Tuning a nanobody against a CPCC domain protein

The starting design is a nanobody modelled against a cysteine-rich CPCC domain-containing protein from Rhodobacterales, where it covers one face of a helix and the neighbouring loops. Every structure and binding outcome here is a computer prediction, and none comes from an experiment.

Target: MSDKKPNISDMFVTLIAKMEARDLSGAKDIDGWFLCPCCQQPTLTEREEYETCPLCLWIDDGQDDGDADDLLPMSENEQTLTQARANFADHGDRFTADASRDAVVQTPARKAALRYLEEVRAGKPFDIEAFHTRLAKLEEHP

Starting nanobody: DVQLVESGGGLVQPGGSLRLSCAASESLSGIKAMAWYRQGPGEQRELVAVIIAKVLTDYADSVKGRFTISRDNAKNMVYLLMSNLRPEDTAVYYCNRNEKAPWGQGTQVTVSS

Computed backbone of the complex, before any changes:
Amino acid sequence: MSDKKPNISDMFVTLIAKMEARDLSGAKDIDGWFLCPCCQQPTLTEREEYETCPLCLWIDDGQDDGDADDLLPMSENEQTLTQARANFADHGDRFTADASRDAVVQTPARKAALRYLEEVRAGKPFDIEAFHTRLAKLEEHP
Amino acid sequence: DVQLVESGGGLVQPGGSLRLSCAASESLSGIKAMAWYRQGPGEQRELVAVIIAKVLTDYADSVKGRFTISRDNAKNMVYLLMSNLRPEDTAVYYCNRNEKAPWGQGTQVTVSS
């Protein structure tokens, strides 16, 4: 049997079909910041623009709950959204634990951002400006 | 219906370069994917390059490293920069968003000495 590796045309058709089937018009936001589908935090300026979430590092290809188990063609994430969500819940980014140790530096800024979210889960009121102040420090000290 | 007009083709020697343009009649801002196709003599139309969202690009193996797709939404333009052209690149080139009819007239690229 010939090699079944997808060519660019097959990948493009598949991806376009998924993009056309999505309805992101009801995407949730807080003060104009859309929720990242991986970490559920208001980190994105738009949906489905391949923006990298500064917290969990998910690249927003438009996946969400309805297609969280799909491995999209041409995706730079190279994992399902379901896998990425589990990784974030476990250790604070989309990568597997092994890949995370090499790809993500655990800076004081990163630890502080994750700790803030733990405090919010424990009852601290969420303050989007305080959250974004912490995100800005991630960009200074990746 | 979005009307697409291709231009920039011509006769060029092997190793040469051309930049193809695709002008859209309506705004491209809501269109997340654009592509270039080509059709050689007696051949079926084939996909050569795609651009998705702002910067995600991919290419057919035969043109990787030689062709670059880009878009300028402010000008409603999609481009294909072709370099190190080969006789095998001779074709009519088309832009389209998802292989939807109607296709434009295309622009002829001929690579010959």

Residues are numbered sequentially along each chain, with no antibody scheme. The target's helix presents the hydrophobic Ile8, Phe12, Leu15, Ile16 and Met19, which meet the nanobody's CDR1, CDR2 and framework Leu47. CDR2 also reaches the target's Tyr50, Met74 and Glu76. Two nanobody lysines form salt bridges, Lys32 with Glu49 and Lys100 with Glu20. Each round edits the working design, the best so far, and is judged against it.

What does Ile52Leu do in CDR2?

Prediction: affinity decreases. Ile52 lies among the target's Phe12, Leu15, Met19, Tyr50 and Met74, while leucine keeps only Phe12 and Met19. The two are equally greasy, so the position of the branch probably matters.

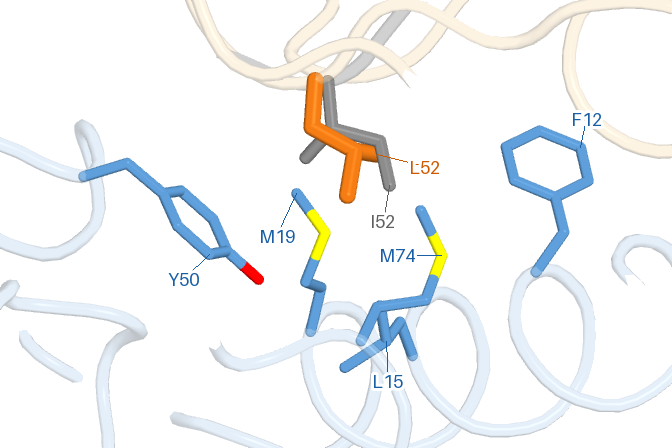
Ile52Leu near Phe12, Leu15, Met19, Tyr50 and Met74, with the old side chain gray, the new one orange and target residues blue. In every panel, a dashed line is a polar contact in that particular model; the description keeps to bonds found in a majority of the models.

How does Asn98Phe fare in CDR3?

Prediction: affinity is about unchanged. Asn98 touches the target's Ile16 and hydrogen bonds to Glu20. Phenylalanine trades that bond for contact with Pro6 and Ile8, and the nanobody shifts, losing several contacts with Phe12. Gains and losses may cancel, and Asn98 stays.

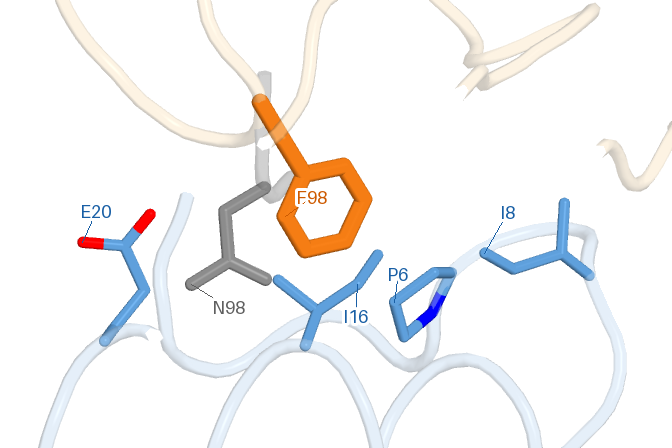
Asn98Phe with the target's Pro6, Ile8, Ile16 and Glu20.

What about Asp58Val in CDR2?

Prediction: affinity increases. Both side chains sit against the target's Ile8 and Met74, but valine probably suits these nonpolar neighbours better than a charge does. The gain comes even though the nanobody's Ala33 and Ile52 lose some helix contacts. Val58 joins the working design.

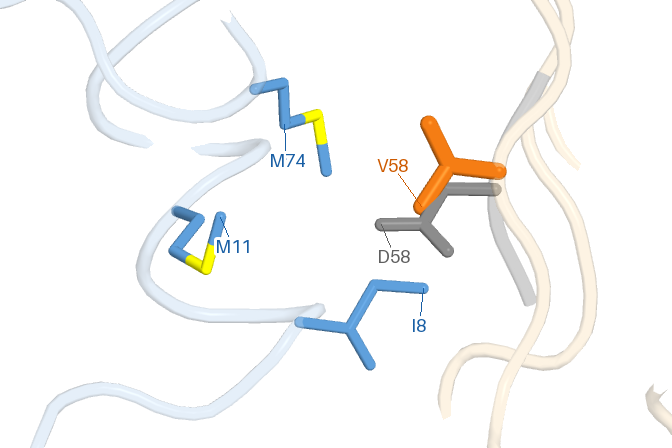
Asp58Val beside the target's Ile8, Met11 and Met74.

What happens with Ile52Trp?

Prediction: the calculation strongly disfavors it. Ile52 now rests against the target's Leu15 and Tyr50, whereas the tryptophan variant cannot be placed reliably. The double ring is probably too large for the space.

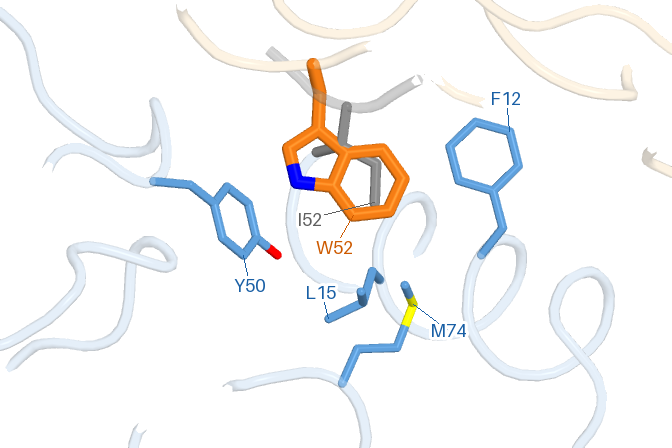
Ile52Trp with the target's Phe12, Leu15, Tyr50 and Met74.

Where does Asn98Tyr lead?

Prediction: affinity is much lower. Tyrosine gives up the hydrogen bond to the target's Glu20 and lies along Phe12, Val13 and Ile16. The nanobody's Lys32 switches from Glu49 to Glu48, and its Ala53 leaves Tyr50. That rearrangement may be the cost, though the contacts do not settle why phenylalanine was tolerated in the starting design.

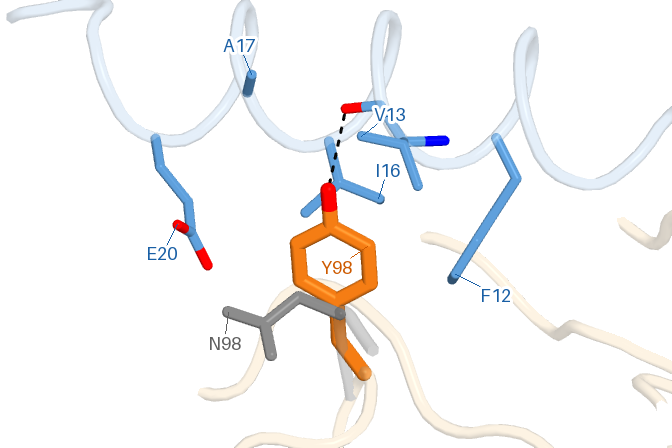
Asn98Tyr along the target's Phe12, Val13, Ile16, Ala17 and Glu20.

How do Ala35Leu and Tyr59Arg do together?

Prediction: this is expected to be a much weaker binder. The nanobody's Ala35 touches the target's Phe12, but leucine meets Ile16 instead, and Ala33 loses Phe12 too. Tyr59 only grazes the target's Ile8, and arginine finds no lasting partner. Crowding near Phe12 is plausible, but neither edit is tested alone.

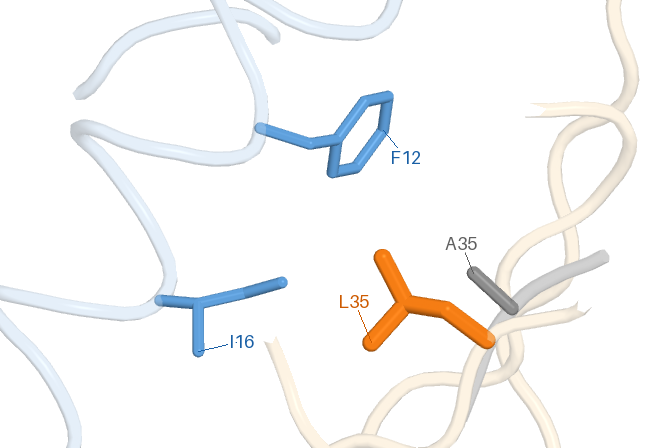
Ala35Leu near the target's Phe12 and Ile16.

What is the effect of Ile52Tyr?

Prediction: affinity decreases sharply. Isoleucine's fit against the target's Leu15 and Tyr50 gives way to an uncertain binding position. Together with leucine and tryptophan, this suggests a site selective for shape as well as size.

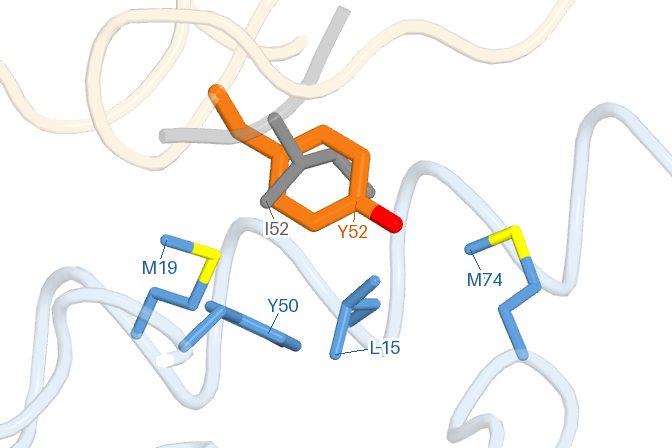
Ile52Tyr with the target's Leu15, Met19, Tyr50 and Met74.

What does Glu99Thr do in CDR3?

Prediction: affinity hardly moves. Glutamate brushes the target's Ser9 and Val13, and threonine brushes only Val13. Such a peripheral position seems to contribute little, and Glu99 stays.

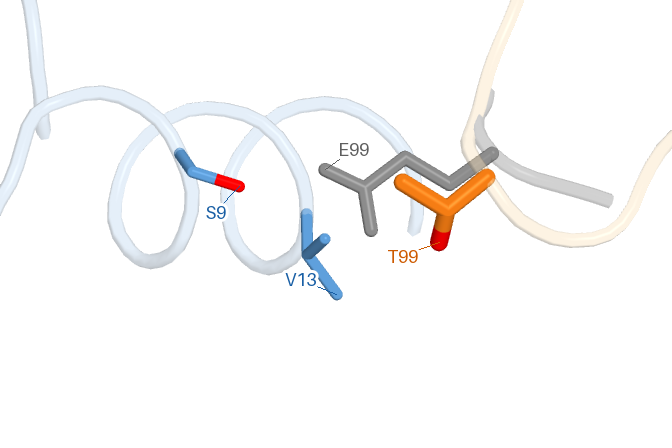
Glu99Thr near the target's Ser9 and Val13.

What follows from Ala53Leu with Arg97Asn?

Prediction: the pair is heavily disfavored. Beforehand, the nanobody's Ala53 nestles against the target's Glu49 and Tyr50, and Arg97 skims Phe12 and Ile16. Afterwards no dependable arrangement emerges. Leucine may be too long, or arginine may support CDR3.

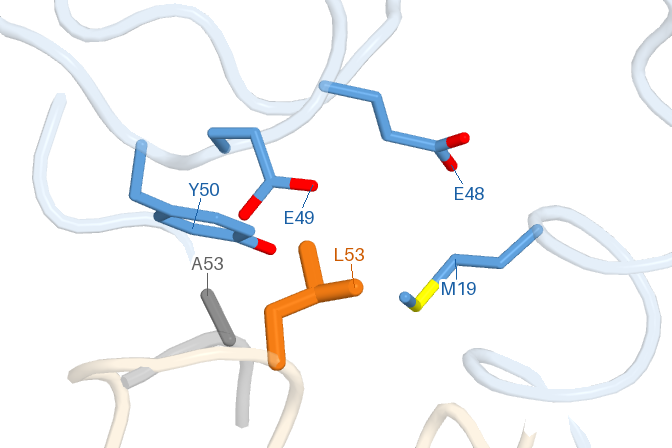
Ala53Leu with the target's Met19, Glu48, Glu49 and Tyr50.

How does Leu56Phe fare alongside Lys100Asp?

Prediction: this is expected to be a stronger binder. Phenylalanine keeps leucine's contacts with the target's Tyr50 and Glu76 and adds Met74. Aspartate has no stable partner, so the salt bridge to the target's Glu20 goes, as does Asn98's hydrogen bond to it. The broader ring contact may explain the gain, but the edits cannot be separated. Both enter the working design.

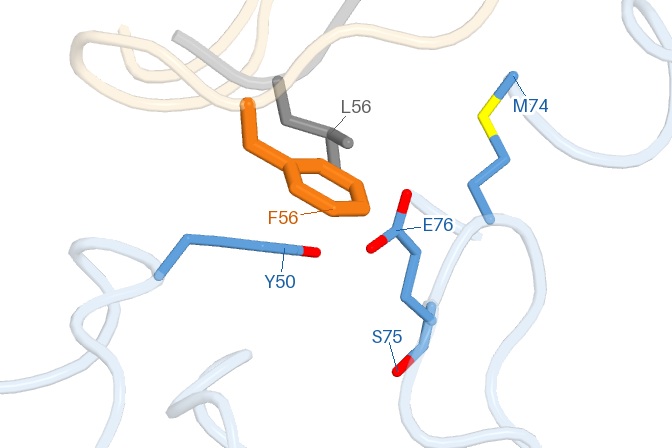
Leu56Phe beside the target's Tyr50, Met74, Ser75 and Glu76.

What about Ala53Val?

Prediction: affinity stays about level. Valine touches the target's Glu49 and Tyr50 just as alanine does, so a little extra bulk seems to fit without adding anything. Ala53 remains.

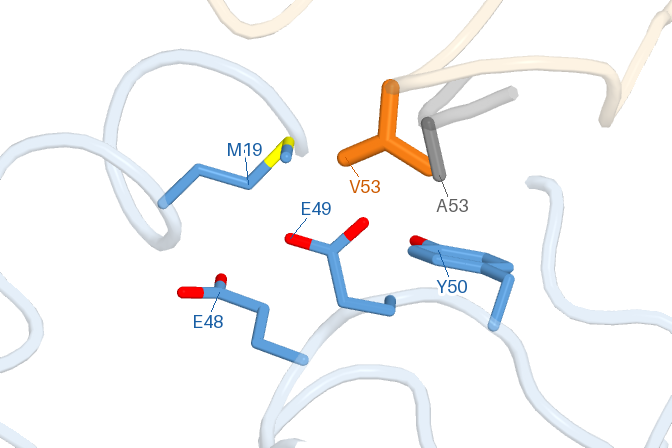
Ala53Val near the target's Met19, Glu48, Glu49 and Tyr50.

What do Lys32Val and Ala33Tyr do in CDR1?

Prediction: affinity falls steeply. Valine keeps lysine's contact with the target's Met19 but cannot form the salt bridge to Glu49. Tyrosine retains alanine's contact with Phe12, adds Ile16 and hydrogen bonds to Glu20. The lost bridge may outweigh these additions, or the ring itself may fit poorly.

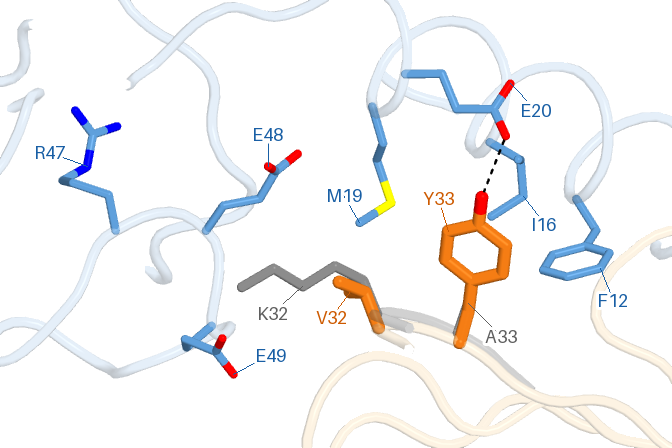
Ala33Tyr and Lys32Val with the target's Phe12, Ile16, Met19, Glu20 and Glu49.

How does the pairing of Ala33Val and Ala53Asp turn out?

Prediction: a far weaker binder is expected. The alanines sit against the target's Phe12 and against Glu49 and Tyr50, respectively, and the variant has no trustworthy placement. Aspartate could be repelled by Glu49, while valine could crowd Phe12.

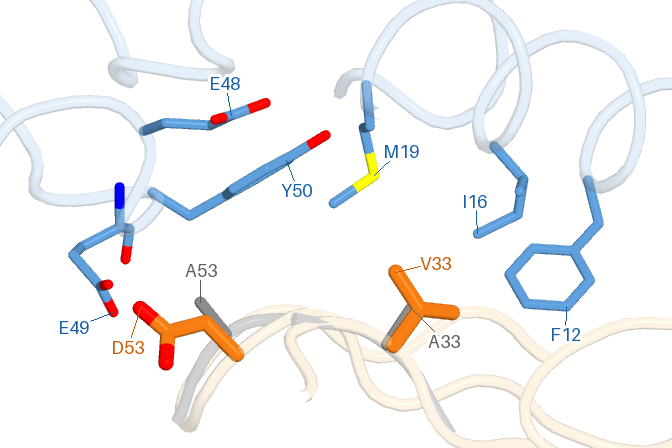
Ala53Asp and Ala33Val laid onto the earlier design's pose, near the target's Phe12, Ile16, Glu48, Glu49 and Tyr50.

What happens with Phe56Asn?

Prediction: affinity is higher. The ring touches the target's Tyr50, Met74 and Glu76. Asparagine keeps Tyr50 and hydrogen bonds to the backbone of Met74. At this partly polar loop, a well-placed amide appears to be worth more than broad contact. The working design takes Asn56.

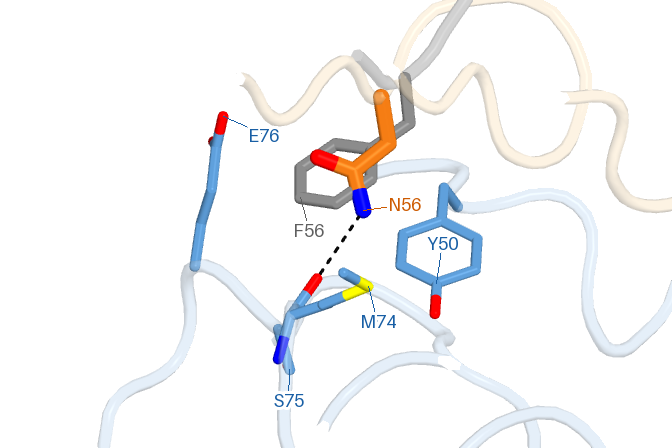
Phe56Asn beside the target's Tyr50, Met74, Ser75 and Glu76.

And Asn56Glu?

Prediction: affinity is lower. Glutamate still meets the target's Tyr50, but loses the backbone bond to Met74 and brings a negative charge close to Glu76. Both changes probably count against it.

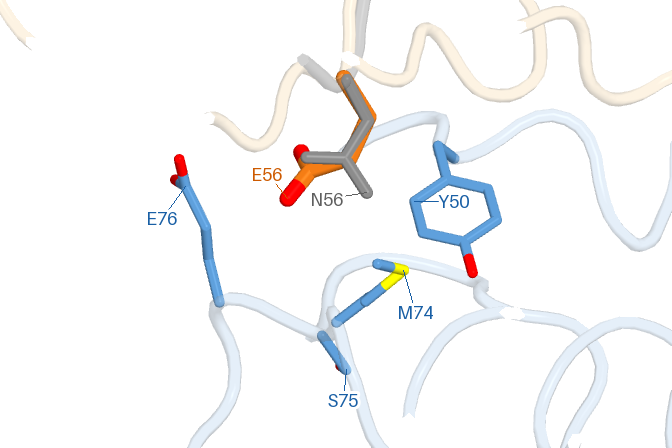
Asn56Glu beside the target's Tyr50, Met74, Ser75 and Glu76.

What comes of Ala53Glu with Asn56Phe?

Prediction: affinity decreases greatly. Glu53 loses alanine's contact with the target's Tyr50 and sits near the like charges of Glu48 and Glu49, while the nanobody's Lys32 swaps Glu49 for Glu48. Phe56 touches Tyr50 and Glu76 but lacks the Met74 backbone bond. Phenylalanine alone trails asparagine by less, so repulsion at position 53 probably deepens the loss.

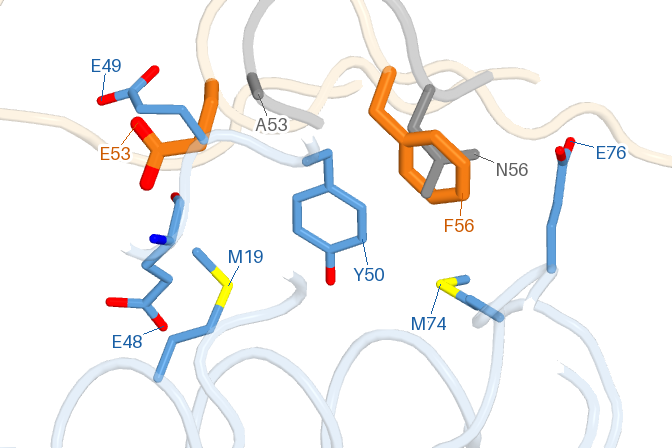
Ala53Glu and Asn56Phe with the target's Glu48, Glu49, Tyr50, Met74 and Glu76.

What does Lys32Tyr do?

Prediction: the calculation disfavors it by a wide margin. Lysine lays its hydrocarbon stem against the target's Met19 and pairs its charge with Glu49, whereas the tyrosine variant finds no convincing position. As with valine, the missing positive charge is a likely cause, though bulk may contribute.

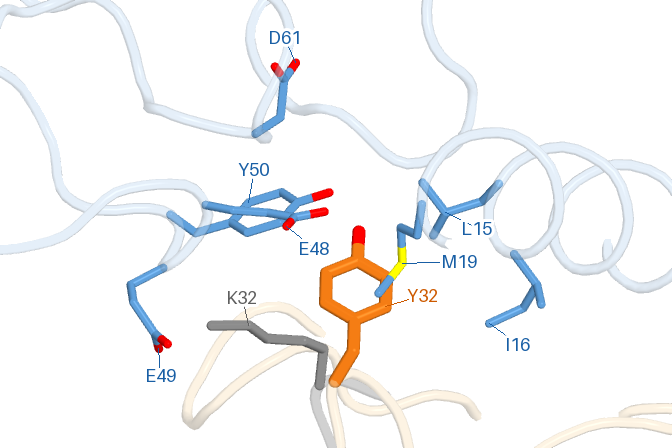
Lys32Tyr laid onto the earlier design's pose, near the target's Met19, Glu48, Glu49 and Tyr50.

How do Val50Trp and Ala53His fare in CDR2?

Prediction: affinity is far lower. The nanobody's Val50 rests on the target's Phe12, and Ala53 on Glu49 and Tyr50. With rings at both positions, the complex cannot be modelled with confidence. Either could overfill its space.

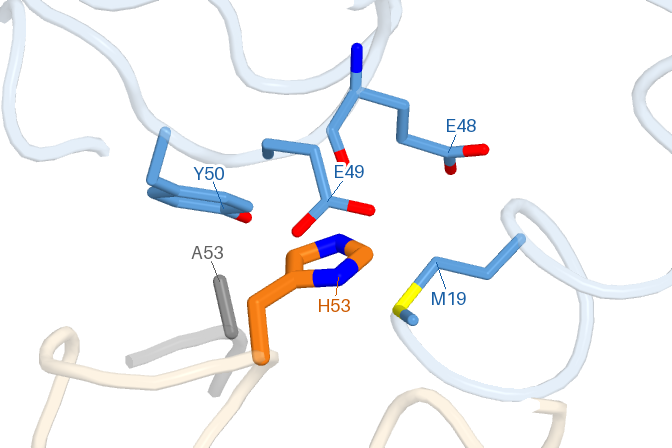
Ala53His near the target's Met19, Glu48, Glu49 and Tyr50.

The best design overall carries Leu56Asn, Asp58Val and Lys100Asp relative to the start. Its predicted affinity is much higher, and its modelled interface is moderately confident.

Final nanobody: DVQLVESGGGLVQPGGSLRLSCAASESLSGIKAMAWYRQGPGEQRELVAVIIAKVNTVYADSVKGRFTISRDNAKNMVYLLMSNLRPEDTAVYYCNRNEDAPWGQGTQVTVSS

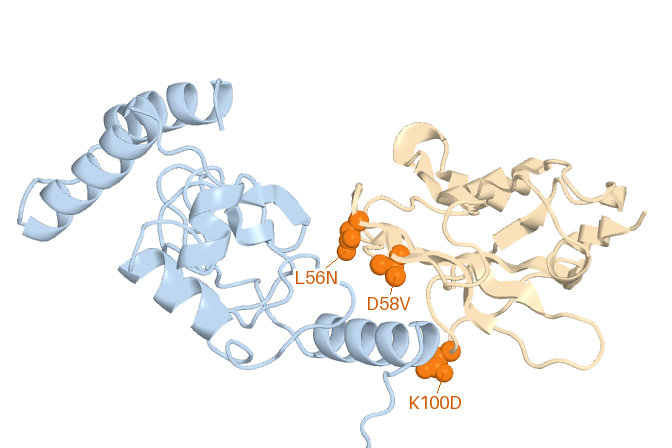
The final complex, with the target pale blue, the nanobody pale orange and side chains that differ from the start as orange spheres.

For this target, the predictions favor compact hydrophobic side chains over the helix. The nanobody's Ala33, Ala35, Leu47 and Val50 cover the target's Phe12, Ile52 fits among Leu15, Tyr50 and Met74, and Val58 meets Ile8 and Met74. Toward the acidic loops, they favor the nanobody's Lys32 paired with Glu49, a small neutral residue at position 53, and Asn56 bonded to the Met74 backbone. In CDR3, Asn98 touches the target's Ile16 and Glu99 hydrogen bonds to Ser9, though threonine did about as well at 99, and bonds to Glu20 appear dispensable.

The predictions disfavor leucine or aromatic rings at nanobody position 52, tyrosine at 32 or 98, and glutamate at 56. They also caution against acids at 53 and extra bulk at 33, 35 or 50, although that evidence comes only from paired edits.